Designing a minibinder against a DUF6378 domain-containing protein

The target is a DUF6378 domain-containing protein: MKKLEALEAAMHAVEQRGENYGDVRENHQRIASLWSVVLGQDVTPEQVVLCMTCLKVARLMETPKHEDSWVDIAGYGACGAEIADG

The starting binder: SSLTLTKEQIDQIEDLMDFIELLAENDVSEEELDEAADRLIEKHGDDLKDAIEKVKAAYKEFKKELEKNQ

This is the structural model for those sequences.
Amino acid sequence: MKKLEALEAAMHAVEQRGENYGDVRENHQRIASLWSVVLGQDVTPEQVVLCMTCLKVARLMETPKHEDSWVDIAGYGACGAEIADG
Amino acid sequence: SSLTLTKEQIDQIEDLMDFIELLAENDVSEEELDEAADRLIEKHGDDLKDAIEKVKAAYKEFKKELEKNQ
């Protein structure tokens, strides 16, 4: 996958998610609430995005050719930036 | 040092996150919830059972709160 193809794929994924699931902070707050139950401590939407980035890094350390994980890291970066702005 | 998760641990965390995303992003019936949870418990055994049961309980409570506010 070429670097500009990866950025384009991430842009399309972020756009599609926005159309399907609404506001990025609210979506990640729902995810954070469920993770808070699992972990027994408060989890923020920002922490969800950061933890998902770490999970994709762990997958890539095991399977470097997993293209979707590379695209997902770029997408989480964009989502994280918007969440932090809000 | 490095993040030293095993392949099995990565698979477990990914599947748990997929389960949580399914519930966060969709209106899932109680039957669909139980089926998805049972599938993950069968695949991963006791390692994920406690976490999956906690997520199920939280989701059912969330749905009750939605119905109460309607």
């Amino acid at each position: 996958m070429k670097k500009l193809e990866a950025l384009e794929a991430a842009m399309h994924a972020v756009e599609q998610r926005g159309e399907n699931y609404g506001d990025v902070r609210e979506n990640h707050q729902r995810i954070a609430s469920l993770w808070s139950v699992v972990l027994g401590q408060d989890v923020t939407p920002e922490q969800v995005v950061l933890c998902m980035t770490c999970l994709k890094v762990a997958r890539l350390m095991e399977t470097p050719k997993h293209e979707d994980s590379w695209v997902d890291i770029a997408g989480y970066g964009a989502c994280g930036a918007e969440i932090a702005d809000g | 040092s490095s993040l030293t998760l095993t392949k099995e641990q990565i698979d477990q965390i990914e599947d748990l996150m997929d389960f949580i995303e399914l519930l966060a992003e969709n209106d899932v019936s109680e039957e669909e919830l139980d089926e998805a949870a049972d599938r993950l418990i069968e695949k991963h055994g006791d390692d994920l059972k406690d976490a999956i049961e906690k997520v199920k309980a939280a989701y059912k409570e969330f749905k009750k709160e939605l119905e109460k506010n309607q």

All structures and outcomes here are computed predictions, and none has been tested by experiment.

Round 1 edits the starting binder, our first reference, with Q12E and M17Q in helix 1. Q12 has no steady target contact, while M17 packs against target I31, W35 and M52. Is this pair deleterious to predicted binding?

Prediction: Yes, severely, and the reference stays. The model cannot place the variant with confidence. Burying a long polar side chain among hydrophobic residues may be costly, though Q12E could also contribute.

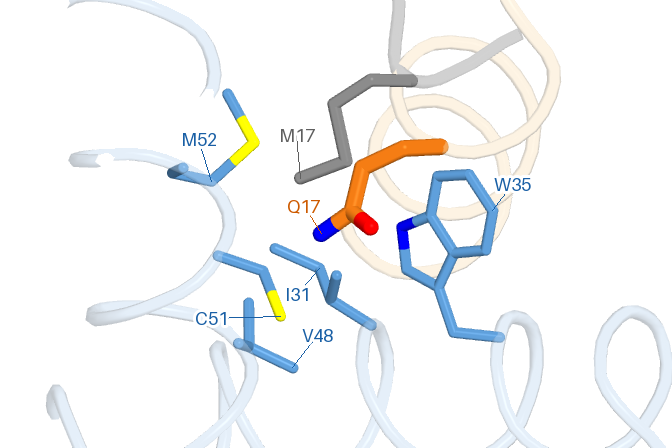
M17Q laid onto the earlier pose near target I31, W35 and M52, with the old side chain gray, the new orange and target residues blue. Only one of the repeated predictions is pictured each time, with dashes for its possible hydrogen bonds; some don't hold up in repeat predictions, and the text doesn't count them.

Round 2 tries L5V in a binder loop, where L5 only grazes target A58. Would swapping the reference for this variant improve our hit?

Prediction: No, a major setback, with no reliable pose. So faint a contact does not explain the loss; leucine may support the binder's own fold.

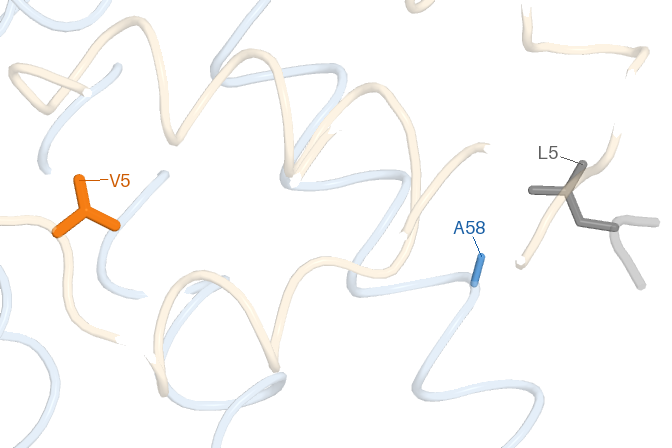
L5V laid onto the earlier pose beside target A58.

Round 3 makes E25Q in helix 1. E25 forms a salt bridge with target R17 and rests against target Y21. Does the edit tighten or loosen the modelled complex?

Prediction: It tightens the complex, and the variant becomes the reference. Q25 gives up the salt bridge, keeps Y21, and both touches and hydrogen-bonds to target N27. Binder M17 loses contact with target I31. A neutral amide seems to suit this spot better than an acid.

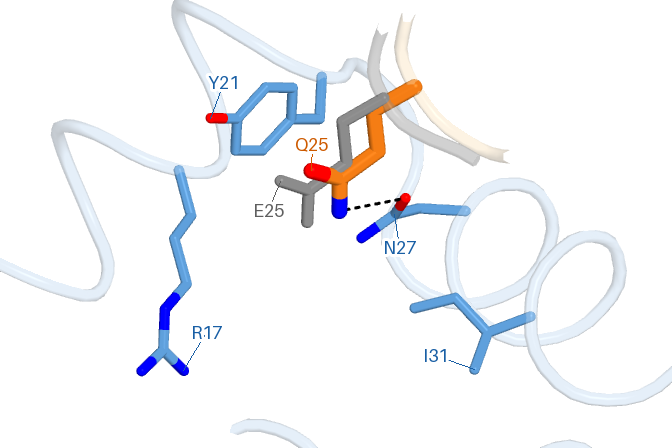
E25Q with target R17, Y21 and N27.

Round 4 combines L48A and K54S in helix 3. L48 has no steady target contact, and K54 just brushes target V37 and V38. Are these edits deleterious to modelled binding?

Prediction: Yes, strongly. No dependable pose emerges, and both are discarded. Little direct contact is at stake, so weakened packing within the binder is one possible cause.

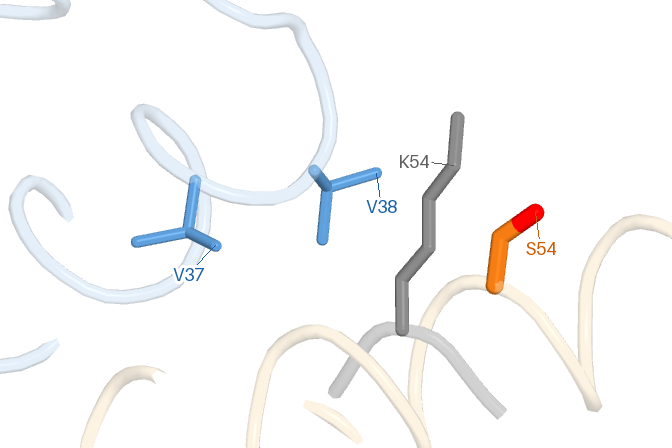
K54S with target V37 and V38.

Round 5 pairs L16W with Q25H in helix 1. L16 lies against target W35, while Q25 touches target Y21 and hydrogen-bonds to N27. Would this variant improve on the reference?

Prediction: No, a large setback, without a convincing pose. Tryptophan may crowd W35, or histidine may fit poorly where the amide sat; the two cannot be separated.

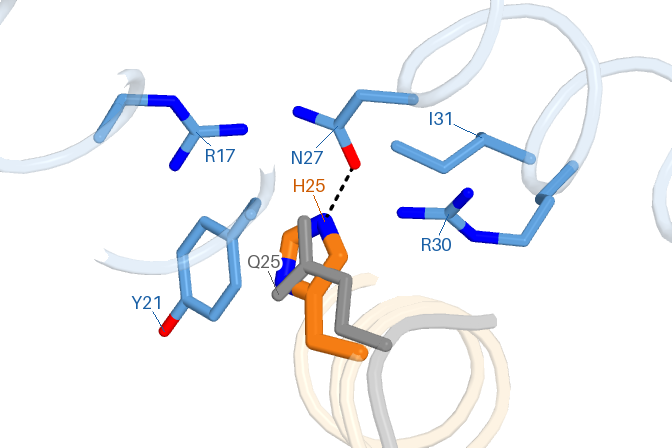
Q25H with target R17, Y21 and N27.

Round 6 tests I13L in helix 1, where I13 packs against target L55. Does the modelled complex tighten or loosen?

Prediction: Neither; it is essentially unchanged, so the reference stays. L13 meets the same L55, as is reasonable for an equally sized hydrophobic side chain.

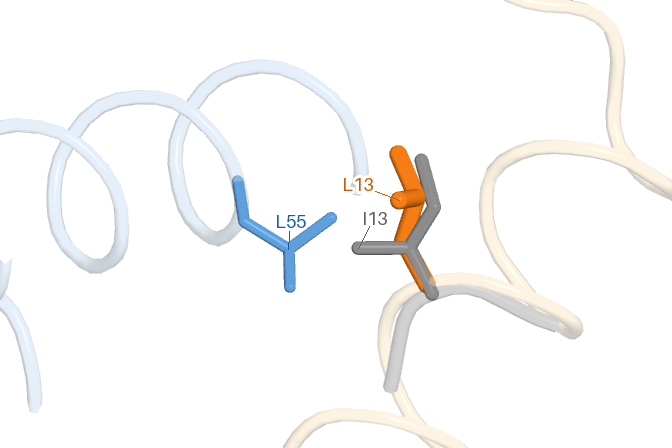
I13L beside target L55.

Round 7 introduces A24V in helix 1 and A58I in helix 3. A24 sits against target R30 and I31, with a backbone hydrogen bond to R30. Binder A58 touches target V37. Is the pair deleterious to computed binding?

Prediction: Yes, and neither edit is kept. Both new residues preserve the packing, but the R30 hydrogen bond disappears and binder Q25 leaves target N27. Gains elsewhere, including a salt bridge from binder E14 to target K56, do not compensate. Extra bulk may shift the helix.

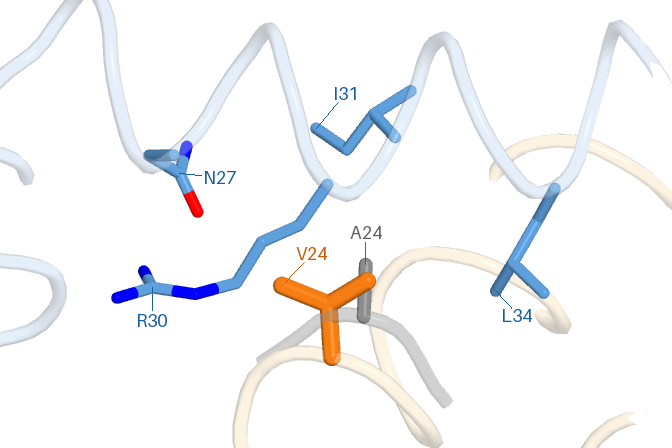
A24V with target N27, R30 and I31.

Round 8 makes K7D and E21N in helix 1. K7 lies against target E62, and E21 against target I31. Would adopting them improve our hit?

Prediction: No, a setback. D7 forms a salt bridge with target R59 and a hydrogen bond to T63, but sits near the like charge of E62. N21 keeps I31 and hydrogen-bonds to target W35. Elsewhere, binder L16 loses W35, I20 loses I31, and A24 loses its R30 hydrogen bond. Repulsion and disturbed packing may outweigh the new bonds.

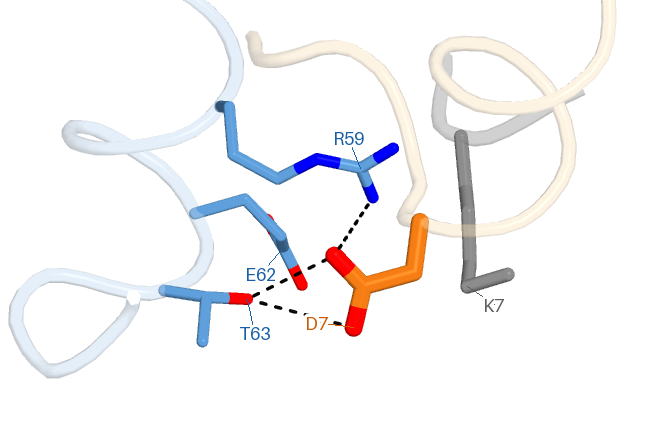
K7D with target R59, E62 and T63.

Round 9 brings Q25N in helix 1 and F62W in helix 3. Q25 touches target Y21 and hydrogen-bonds to N27; F62 has no steady target contact. Do these edits tighten or loosen the modelled complex?

Prediction: They tighten it, and both enter the reference. N25 retains Y21 and the N27 hydrogen bond, W62 reaches target S33 and L34, and binder M17 regains target I31. The shorter amide, the larger ring or both could be responsible.

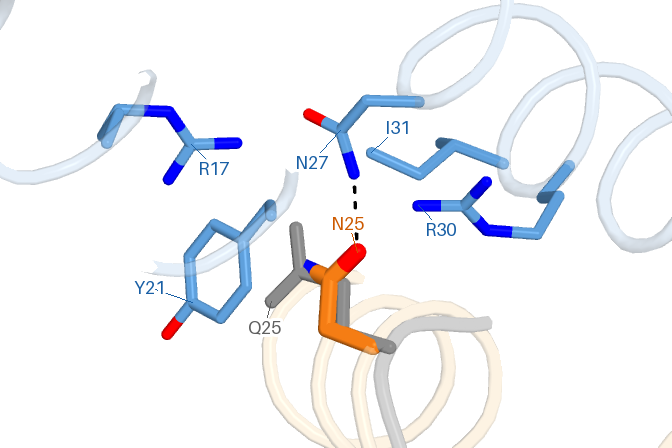
Q25N with target R17, Y21 and N27.

Round 10 combines I13L with M17S in helix 1. I13 contacts target L55, and M17 contacts target I31, W35 and M52. Is the combination deleterious to predicted binding?

Prediction: No; it is advantageous and becomes the reference. L13 keeps L55, S17 touches only M52, and binder E21 gains a hydrogen bond to target Y76. Because I13L alone was neutral on an earlier reference, M17S is the likelier contributor. Serine's small size may let the helix settle in a way that methionine and glutamine do not.

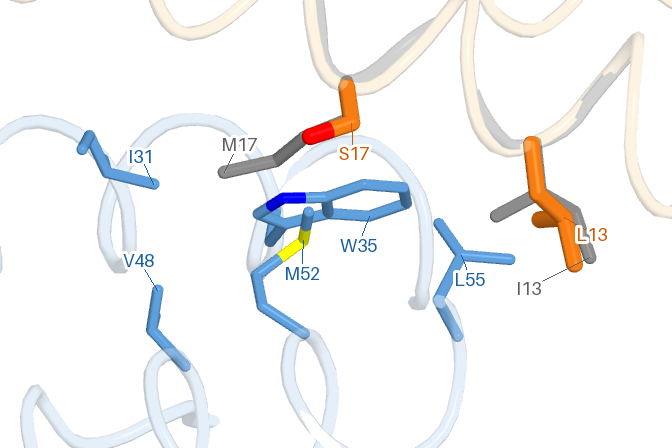
M17S and I13L with target I31, W35, M52 and L55.

Round 11 tries K7I in helix 1, where K7 lies against target E62. Would this variant be a better hit than the reference?

Prediction: No, it is a lateral change, and K7 stays. I7 also touches E62, suggesting that a positive charge is dispensable here, even if an acid may be unwelcome.

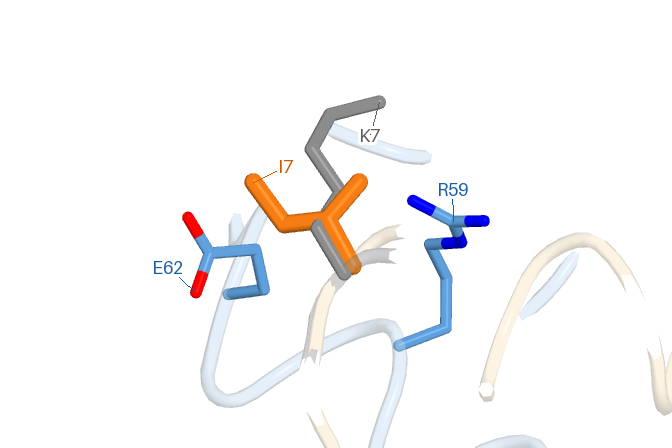
K7I with target R59 and E62.

Round 12 makes L13F and N25A in helix 1. L13 contacts target L55, while N25 touches target Y21 and hydrogen-bonds to N27. Does the modelled complex tighten or loosen?

Prediction: It loosens, so the reference stands. F13 still meets L55 and A25 still meets Y21, but a methyl group cannot hydrogen-bond to N27. That loss is a plausible cause, although phenylalanine's bulk may matter too.

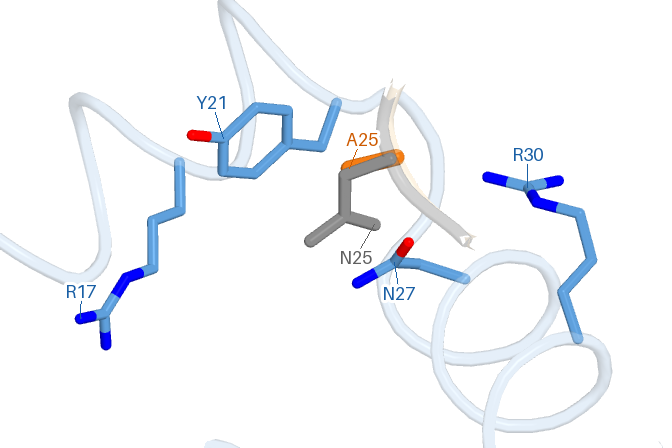
N25A with target Y21 and N27.

Round 13 pairs L16H in helix 1 with V55F in helix 3. L16 packs against target W35, and binder V55 lightly touches target L34 and V38. Are the edits deleterious to modelled binding?

Prediction: Yes, severely; the model finds no trustworthy pose, and both are dropped. Histidine may be too polar for this hydrophobic patch, or phenylalanine too large. Both variants with a ring at binder position 16 fare badly, though each carries a second edit.

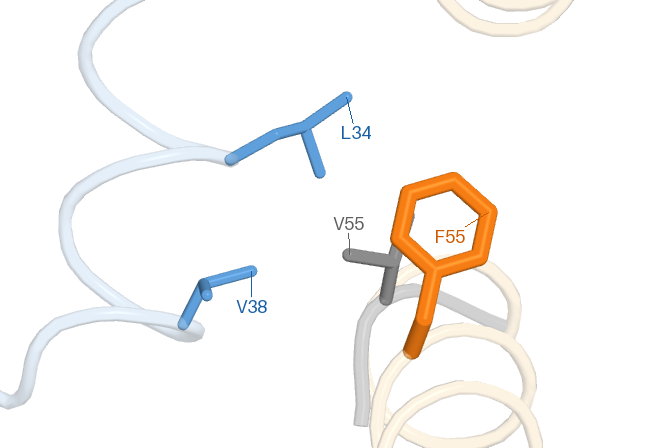
V55F laid onto the earlier pose near target L34 and V38.

Round 14 tests A24I in helix 1 and K54R in helix 3. A24 touches target R30 and I31 and hydrogen-bonds to R30 through its backbone. K54 skims target V37 and V38. Would the swap improve our hit?

Prediction: No, a major setback. I24 adds contact with target L34, and R54 hydrogen-bonds to the backbone of V37 and V38. Yet the R30 hydrogen bond vanishes, as it did with valine. Binder position 24 may need to stay small, though neither enlargement is tested alone.

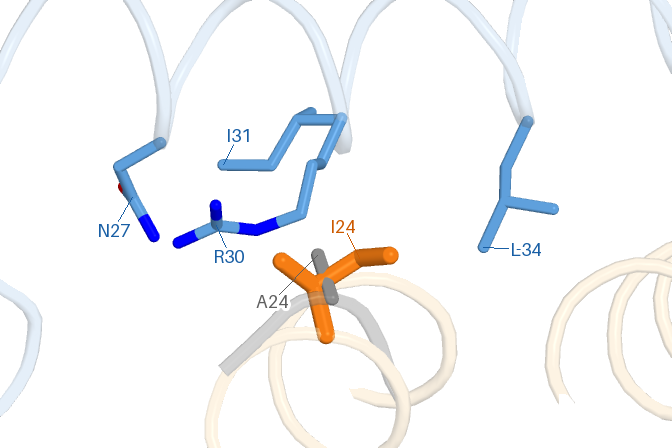
A24I with target R30, I31 and L34.

Round 15 makes L13I in helix 1 and D47N in helix 3. L13 rests against target L55, and D47 has no steady target contact. Do the edits tighten or loosen the modelled complex?

Prediction: They loosen it greatly and are not kept. Neither new residue holds a steady target contact. Binder K7 also loses target E62, and binder I10 loses target A58 and R59, as though this end of the helix lifts away. Isoleucine served equally well earlier, so D47N or the changed surroundings may be responsible.

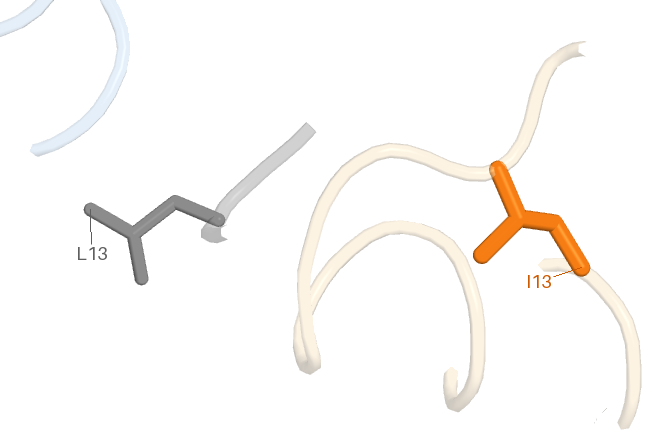
L13I, with the old binder laid onto the new pose and no target residue close enough to draw.

Round 16 tries S17M and N25E in helix 1. S17 touches target M52, while N25 touches target Y21 and hydrogen-bonds to N27. Is this pair deleterious to computed binding?

Prediction: Yes, strongly, and the reference stays. M17 adds contact with target W35. E25 forms a salt bridge with target R17 while keeping Y21 and the N27 hydrogen bond, but binder E21 loses target I31. These contacts hardly explain so large a drop, though it fits the earlier hints favoring a small residue at 17 and an uncharged one at 25.

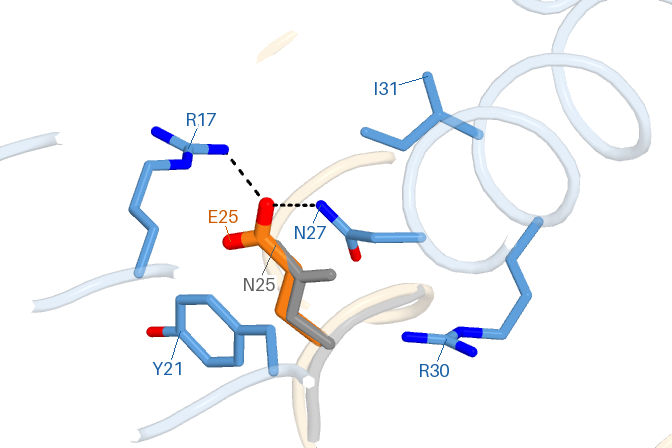
N25E with target R17, Y21 and N27.

The best design comes from round 10. It carries I13L, M17S, E25N and F62W, has a confidently modelled interface, and is predicted to bind far better than the start: SSLTLTKEQIDQLEDLSDFIELLANNDVSEEELDEAADRLIEKHGDDLKDAIEKVKAAYKEWKKELEKNQ

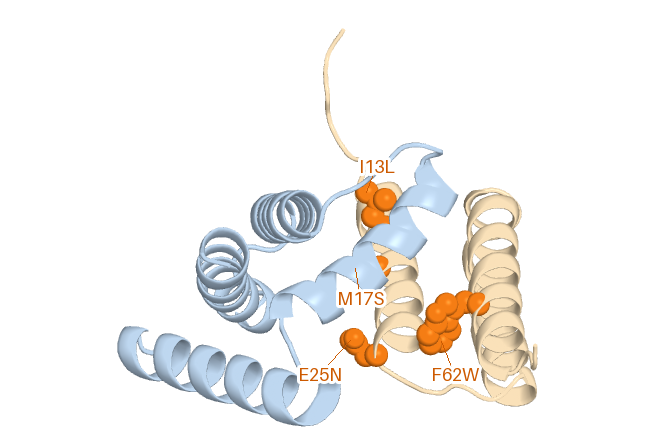
The final complex, with the target pale blue, the binder pale orange and side chains that differ from the start as orange spheres.

The predictions favor an interface carried by binder helix 1. Aliphatic side chains suit its hydrophobic stretch: I10 against target A58 and R59, L13 against L55, L16 against W35, and I20 against I31, L34 and W35. Binder acids supply salt bridges, D11 and E14 to target R59 and E21 to target R17, with E21 also hydrogen-bonding to target Y76. Small residues appear to suit binder positions 17 and 24, serine beside target M52 and alanine beside R30. Position 25 favors a neutral amide that reaches target N27, while position 7 accepts lysine or isoleucine. In helix 3, binder A58 touches target V37; W62 arrives with a gain but is not among the final model's main contacts.

The predictions argue against acids at binder positions 7 and 25, rings at 16 and bulk at 24, although much of that evidence comes from paired edits. They also caution against trimming residues such as binder L5 that hardly meet the target, and against assuming that extra contacts will improve predicted binding.